The starting design is a nanobody modelled against a DUF4440 domain-containing protein from Cytophagales. All structures and binding effects described here are computed estimates that still await experimental testing.

Target sequence: MPTTATSIRDEIRRANDTFEASFARGDSAAIARLYTDGGVVLPTGMEPIQGTAGIQAFWQGAMEMGIKQVKLKTREVEELEDTAIELGNYTLFAGNGQQIDQGKYMVVWKEQGGHWKLHQDIWNTNIPAAS

Starting nanobody sequence: QVQLQESGGGLVQAGGSLRLSCAVSGSIIVFESLDWYRQAPGKQRELVASLIRGRSPNYADSVKGRFTITRDNAKNTVYLQMNSLKPEDTAVYYCHALNNLGFSENFKKDYWGQGTQVTVSS

Modelled complex:
């Protein structure tokens, strides 16, 4: 029986589903494992945070702030051999279901050990500062 | 949940020195600011010293040149070195941390320690 190759978009969606589920259950270690060994997050107002331990601490901090749910929506994916670039939108929710942030992100994906993983992860909010 | 625990307070004579420590139960690299506040009897709590990401340490005018705020990321600890102490420095000193991870600027969470008493005798 012929099997079509899994598209990079399908693999990214599966990884983003895992990210969302892991966040919802408070599992920052599972989120950190979705990144490459040399992966980096690039939050507004911070120096880059590189590596599994730092990334885990970052997402643990996000959970401890009261962010309980993340929704990720892929808009575009460009595949370049062993690299993919995803543009998307995110929404963050508190434990009572209140939306607390909405913004956009760009992720550079790399294949590592036969799995597509987040390599460089940058985002910023669409919500203007109150003052 | 992140917890802040101050230590190093006590009784000291004017002109003396103390070093306050604030042990944080989580990684301090995630905080936007790490701060010391103080509250003297009958007065409002006031900022004493602040470490804000990407900025030089900031101090209240009344303590400039005498107090130094530092951090040790490996030990997840913030320090306040207090030199040339005056009776006016007598207060409960509180450690404070602001968690802001680069999402909406309107969504932040702060944490407070229980405080440590500093008493400067004349």
């Amino acid at each position: 029986m012929p099997t079509t190759a899994t598209s990079i978009r399908d693999e990214i969606r599966r990884a983003n589903d895992t990210f969302e589920a892991s966040f919802a259950r408070g599992d920052s270690a599972a989120i950190a494992r979705l990144y490459t060994d040399g992966g980096v997050v690039l939050p507004t107002g911070m120096e880059p945070i590189q590596g599994t331990a730092g990334i885990q601490a970052f997402w643990q901090g996000a959970m401890e702030m009261g962010i309980k749910q993340v929704k990720l929506k892929t808009r575009e994916v460009e595949e370049l051999e062993d690299t993919a670039i995803e543009l998307g939108n995110y929404t963050l929710f508190a434990g009572n279901g209140q939306q607390i942030d909405q913004g956009k992100y760009m992720v550079v994906w790399k294949e590592q050990g036969g799995h597509w993983k987040l390599h460089q992860d940058i985002w910023n909010t669409n919500i203007p500062a109150a003052s | 949940q992140v917890q802040l625990q101050e230590s190093g307070g006590g009784l000291v004579q004017a002109g003396g020195s103390l070093r306050l420590s604030c042990a944080v139960s989580g990684s301090i690299i995630v905080f936007e600011s790490l701060d010391w506040y103080r509250q003297a009897p009958g007065k409002q709590r006031e900022l004493v010293a602040s470490l804000i990401r990407g900025r030089s340490p900031n101090y209240a005018d009344s303590v400039k040149g005498r107090f130094t705020i530092t951090r040790d990321n490996a030990k997840n600890t913030v320090y306040l070195q207090m030199n040339s102490l005056k009776p006016e420095d007598t207060a409960v000193y509180y450690c404070h941390a602001l968690n802001n991870l680069g999402f909406s600027e309107n969504f932040k969470k702060d944490y407070w320690g229980q405080g440590t008493q500093v008493t400067v005798s004349s």

Residues are numbered sequentially along each chain, not by an antibody scheme. The nanobody sits on the target mainly through CDR3. Its Leu101 lies against a target helix running through Phe58, Gly61, Ala62 and Met65, while its Phe103 reaches a hydrophobic pocket between that helix and the strands bearing Leu92 and Trp123. From CDR2, Arg53 meets the target loop at Gly45 and Met46. Each trial is made on, and compared with, the best design so far, called the template.

Trial 1 changes serine 104 to arginine. This CDR3 serine rests on the target's Asp101 and hydrogen-bonds to it through the binder's backbone. The predicted effect is strongly negative, and the template stands. No reliable pose emerges. Arginine might seem a natural partner for aspartate, but its long side chain probably lacks room here.

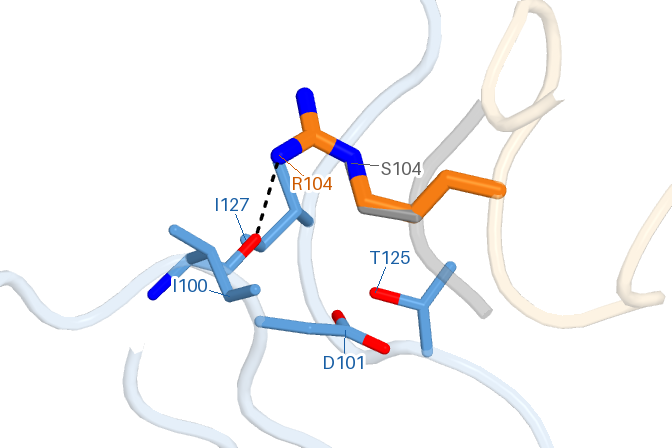
Serine 104 to arginine near the target's Ile100, Asp101, Thr125 and Ile127, with the old side chain gray, the new one orange and target residues blue. These views use one predicted model apiece and draw its polar contacts as dashes; the description keeps to bonds found in a majority of the models.

Trial 2 takes asparagine 99 to methionine, replacing a CDR3 residue that hydrogen-bonds to the backbone of the target's Gly61 and touches Met65. The substitution is predicted to stabilize the complex and enters the template. Met99 gives up the hydrogen bond and lies against both residues, suggesting that this helix face favors nonpolar cover. Elsewhere, the binder's Gln1 gains a backbone hydrogen bond to the target's Glu64, and Ser104 meets the target's Ile127.

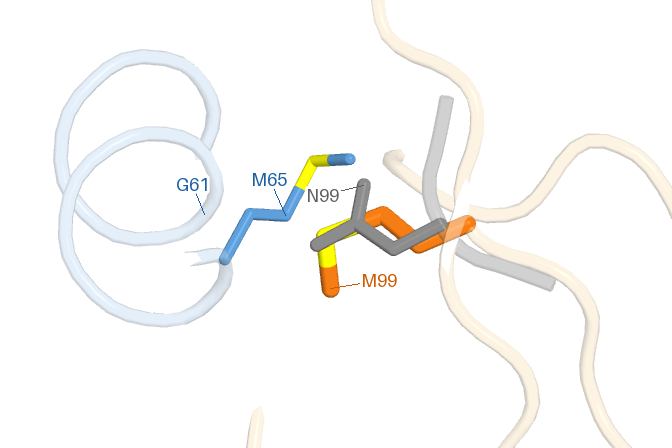
Asparagine 99 to methionine beside the target's Gly61 and Met65.

Trial 3 changes leucine 101 to phenylalanine. The leucine nestles among the target's Met46, Phe58, Gly61, Ala62 and Met65. The predicted effect is strongly negative, so leucine stays. The model cannot place this variant with confidence, perhaps because a rigid ring does not fit where the smaller, branched side chain does.

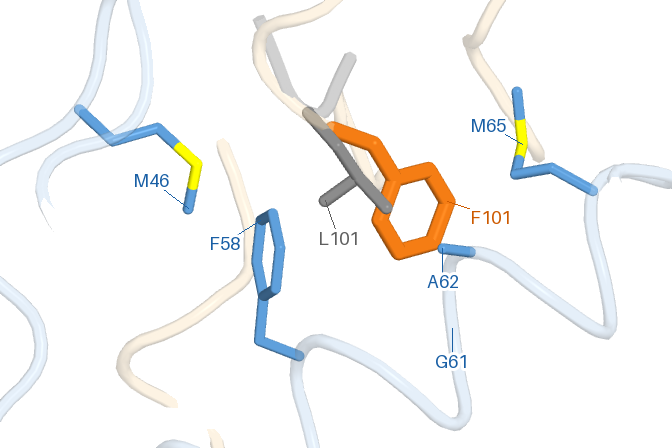
Leucine 101 to phenylalanine among the target's Met46, Phe58, Gly61, Ala62 and Met65.

Trial 4 combines serine 27 to arginine in CDR1 with lysine 109 to phenylalanine in CDR3. The serine only grazes the target's Ala57, and the lysine leans on Met65. Together they are predicted to destabilize the complex severely, and neither is kept. With no dependable pose and no separate test of either, the cause remains open.

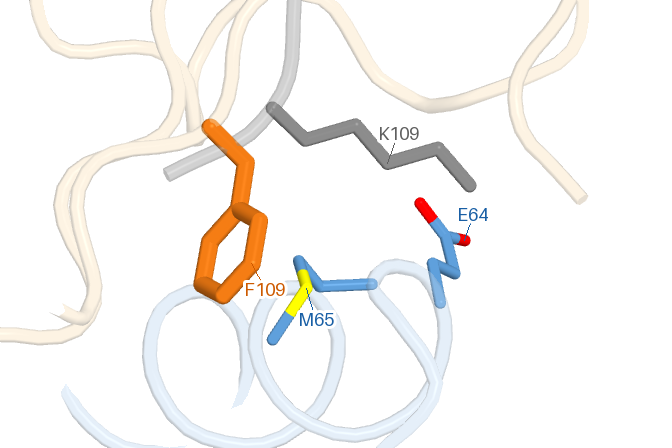
Lysine 109 to phenylalanine near the target's Glu64 and Met65.

Trial 5 changes leucine 101 to tyrosine, at the position bordered by the target's helix and Met46. The predicted effect is sharply negative, leaving the template unchanged. The pose is again uncertain. Both aromatic replacements fare badly, which points to size and shape more than to the tyrosine hydroxyl.

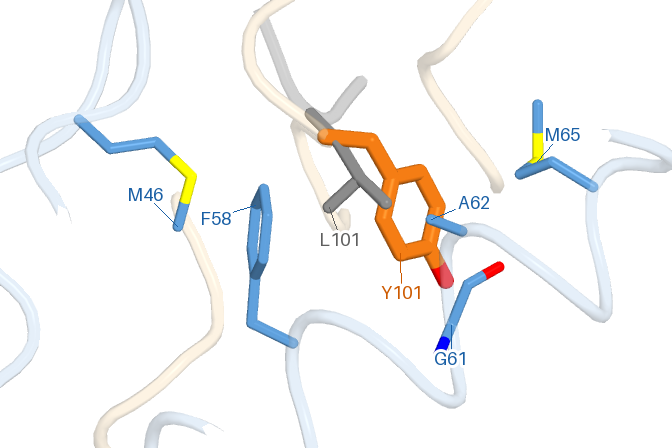
Leucine 101 to tyrosine with the target's Met46, Phe58, Gly61, Ala62 and Met65.

Trial 6 changes tyrosine 111 to phenylalanine. In the current template, this CDR3 tyrosine only brushes the target's Glu64 and Met65, without the hydrogen bond it makes to the Glu64 backbone in the starting design. The predicted effect is positive, and Phe111 is carried forward. The new ring makes only faint contact with Glu64. Shedding an unpaired hydroxyl may help, but the contacts do not explain the gain.

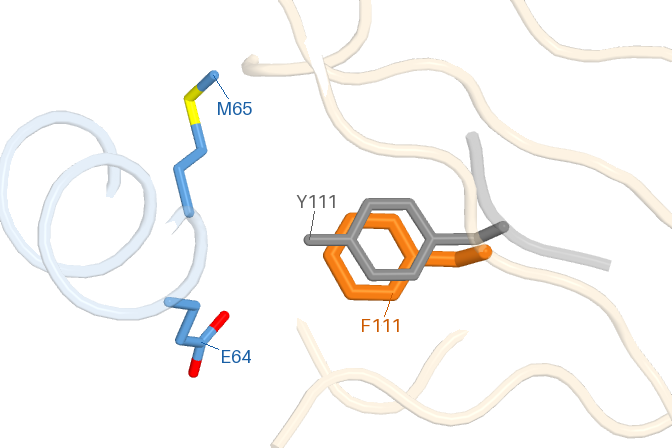
Tyrosine 111 to phenylalanine beside the target's Glu64 and Met65.

Trial 7 takes arginine 53 to methionine. The arginine hydrogen-bonds to the backbone of the target's Gly45 and lies along Met46. This substitution is predicted to destabilize the complex and is dropped. Met53 keeps the Met46 contact but cannot donate a side-chain hydrogen bond, which likely accounts for the loss.

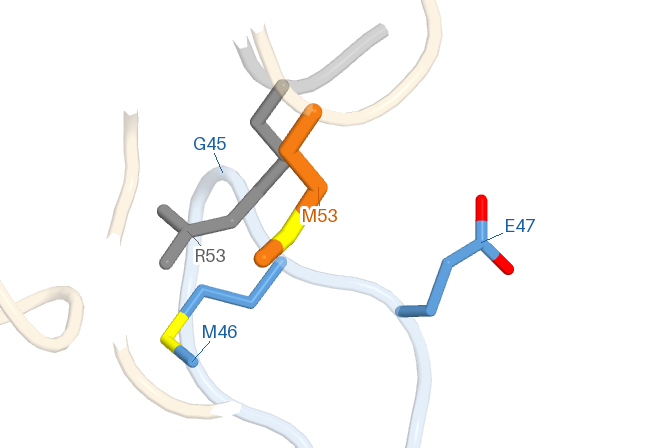
Arginine 53 to methionine at the target's Gly45, Met46 and Glu47.

Trial 8 pairs glycine 102 to serine with glutamate 105 to tyrosine, both in CDR3. The glycine lightly touches the target's Thr44 and Trp123, and the glutamate rests on Ala129. The predicted effect is strongly negative, and the template is retained. Ser102 meets the target's Thr44 and hydrogen-bonds to its backbone, while Tyr105 spreads over Thr125, Pro128 and Ala129. However, the binder's Leu101 loses the target's Met46, and Ser104 loses its hydrogen bond to Asp101. The new contacts may come at the cost of shifting the loop, though either substitution could be responsible.

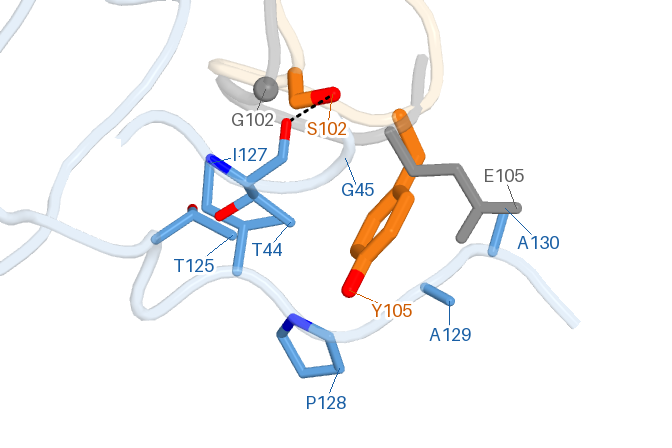
Glycine 102 to serine and glutamate 105 to tyrosine, with the target's Thr44, Gly45, Thr125 and Ile127 through Ala130.

Trial 9 changes phenylalanine 103 to valine. The ring is surrounded by the target's Phe58, Trp59, Ala62, Ile67, Leu92 and Trp123. A large destabilization is predicted, so phenylalanine remains. No convincing pose is found. Valine is hydrophobic but probably too short to fill the pocket and anchor the loop.

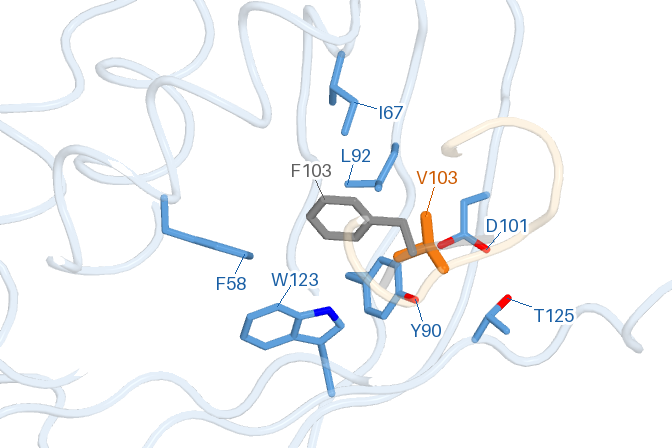
Phenylalanine 103 to valine amid the target's Phe58, Ile67, Tyr90, Leu92, Asp101, Trp123 and Thr125.

Trial 10 combines leucine 101 to asparagine with phenylalanine 107 to leucine. The leucine sits against the target's helix and Met46, and the phenylalanine covers Met65, Ile67 and Ile100. The predicted effect is strongly negative, and both are set aside. Asn101 contacts just Met65 and Ile67, while Leu107 hardly reaches Met65 and Ile100. The binder's Phe103 loses the target's Ala62, and Ser104 comes away from Asp101. New contacts form from the binder's Val30, Arg53 and Gly102 to the target's Phe58, Glu47 and Thr44, respectively, the last a backbone hydrogen bond. These apparently cannot replace the lost hydrophobic packing, though each substitution's share is unknown.

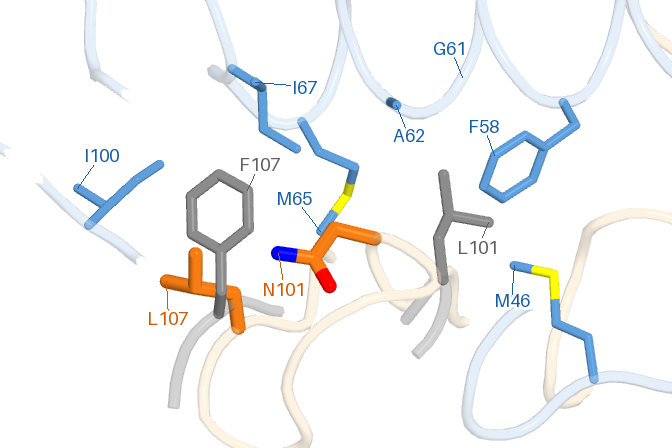
Leucine 101 to asparagine and phenylalanine 107 to leucine, with the target's Met46, Phe58, Gly61, Ala62, Met65, Ile67 and Ile100.

Trial 11 changes arginine 53 to isoleucine, replacing the partner of the target's Gly45 backbone and Met46. The predicted effect is negative, and arginine stays. Like methionine, isoleucine touches Met46 without the hydrogen bond, strengthening the inference that this loop wants a donor.

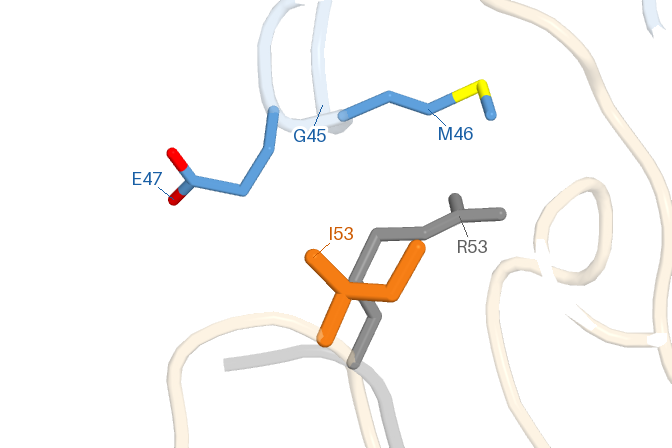
Arginine 53 to isoleucine beside the target's Gly45, Met46 and Glu47.

Trial 12 joins arginine 53 to tryptophan with phenylalanine 103 to tyrosine. The arginine holds the target's Gly45 and Met46, and the phenylalanine occupies the pocket by Trp123. The pair is predicted to destabilize the complex greatly and is not adopted. No trustworthy pose results. Burying a hydroxyl in the pocket could be costly, as could losing the arginine, and this trial cannot separate the two.

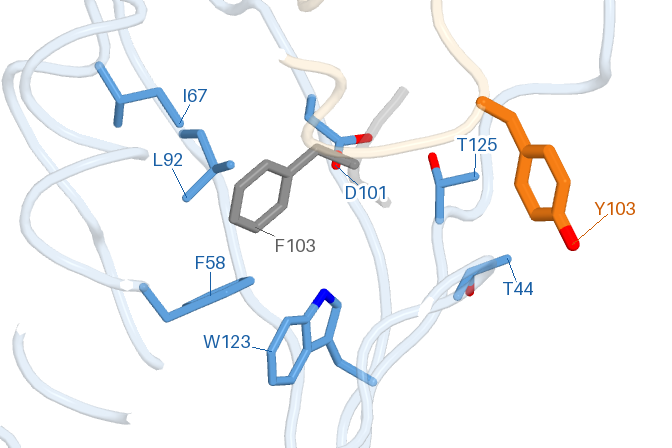
Phenylalanine 103 to tyrosine, superimposed on the template's pose, with the target's Thr44, Phe58, Ile67, Leu92, Asp101, Trp123 and Thr125.

Trial 13 changes isoleucine 29 to leucine in CDR1, where the isoleucine skims the target's Met46 and Gly54. The predicted effect is negative, so the template holds. Leu29 keeps only a marginal contact with Met46. Such light contacts explain little, though the altered branching might affect the shape of CDR1.

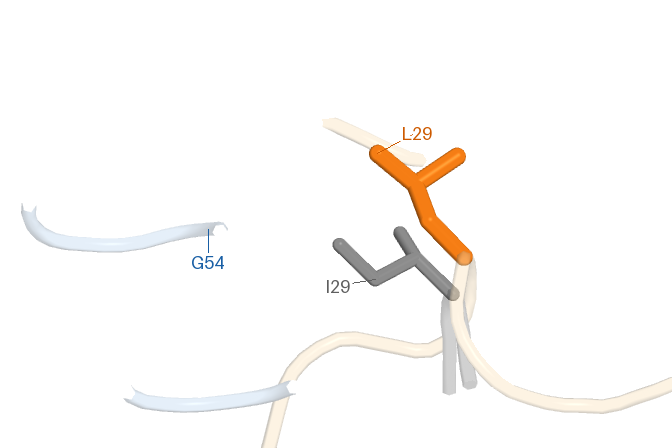
Isoleucine 29 to leucine near the target's Gly54.

Trial 14 combines leucine 101 to tryptophan with phenylalanine 107 to tyrosine. The leucine lies on the target's helix and Met46, and the phenylalanine on Met65, Ile67 and Ile100. Heavy destabilization is predicted, and neither is kept. The complex has no well-defined pose. Crowding by tryptophan would fit the earlier aromatic results at position 101, leaving the effect of Tyr107 unknown.

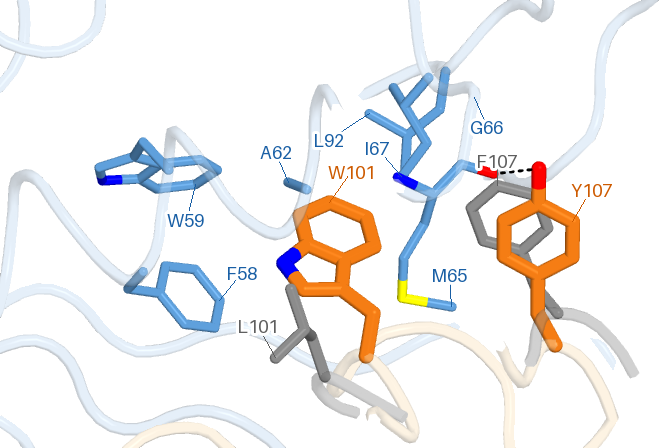
Leucine 101 to tryptophan and phenylalanine 107 to tyrosine, with the target's Phe58, Trp59, Ala62, Met65, Gly66, Ile67 and Leu92.

Trial 15 pairs asparagine 100 to tyrosine with leucine 101 to phenylalanine. The asparagine only glances off the target's Met46 and Met65, while the leucine fits closely against them and the neighboring helix residues. The predicted effect is strongly negative, and the template is unchanged. The pose is unresolved, as with Phe101 alone, so Tyr100 evidently does not rescue that substitution.

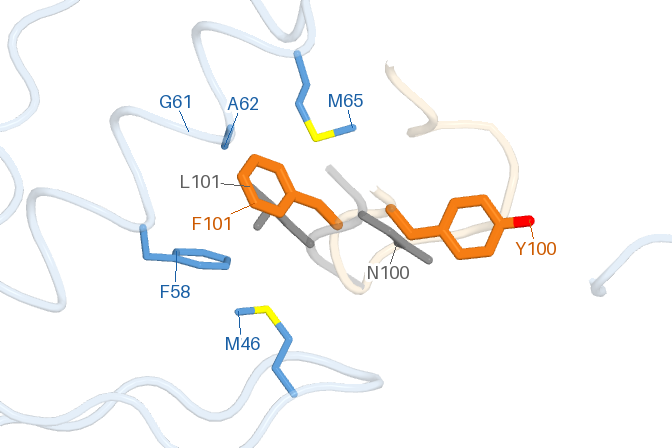
Asparagine 100 to tyrosine and leucine 101 to phenylalanine, with the target's Met46, Phe58, Gly61, Ala62 and Met65.

Trial 16 combines valine 30 to phenylalanine in CDR1 with serine 104 to alanine. The valine touches the target's Ala57, and the serine rests on Asp101 with its backbone hydrogen bond. The pair is predicted to stabilize the complex, and both enter the template. Phe30 extends across the target's Ile49, Ala57 and Phe58, while Ala104 preserves the contact and hydrogen bond with Asp101. The binder's Arg53 now also lies against the target's Gly45, and Leu101 loses Met46. Wider hydrophobic cover is a plausible reason for the gain, but neither substitution is tested alone.

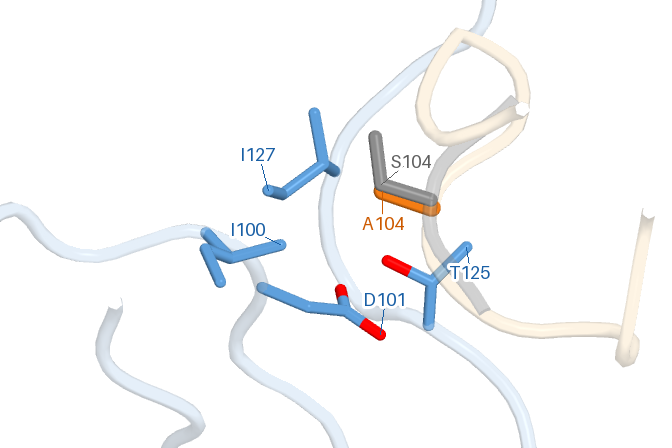
Serine 104 to alanine near the target's Ile100, Asp101, Thr125 and Ile127.

The best design overall carries Phe30, Met99, Ala104 and Phe111. It is predicted to form a far more stable complex than the starting design, with a confidently modelled interface.

Final nanobody sequence: QVQLQESGGGLVQAGGSLRLSCAVSGSIIFFESLDWYRQAPGKQRELVASLIRGRSPNYADSVKGRFTITRDNAKNTVYLQMNSLKPEDTAVYYCHALMNLGFAENFKKDFWGQGTQVTVSS

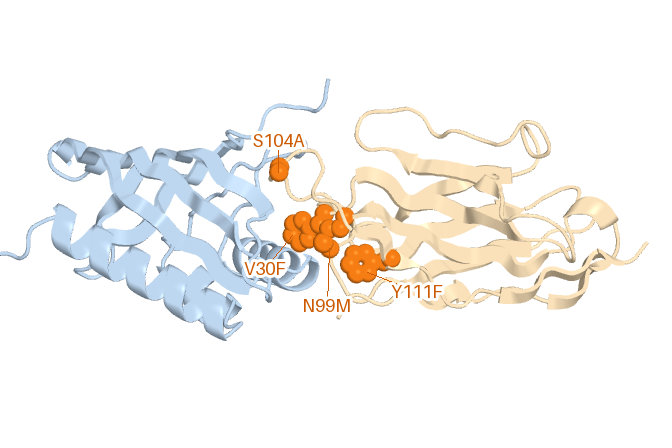
The whole final complex, with the target pale blue, the binder pale orange and side chains that differ from the start as orange spheres.

Against this target, the predictions favor a closely fitted, hydrophobic CDR3. Phe103 fills the pocket by the target's Phe58, Leu92 and Trp123, Leu101 and Met99 cover the helix around Gly61 and Met65, and Phe107 lies over Met65, Ile67 and Ile100. They also favor a hydrogen-bond donor such as Arg53 facing the target's Gly45, and a small residue at binder position 104 whose backbone can reach the target's Asp101. Phenylalanine is preferred to tyrosine at 111, and Phe30 is supported in combination with Ala104. Gly102 and Lys109, which in the final model hydrogen-bond to the target's Trp123 and Glu64, are reasonable to retain. The predictions argue against aromatic rings at binder position 101, a short side chain at 103, a long one at 104, purely nonpolar replacements at 53, and added contacts that displace CDR3.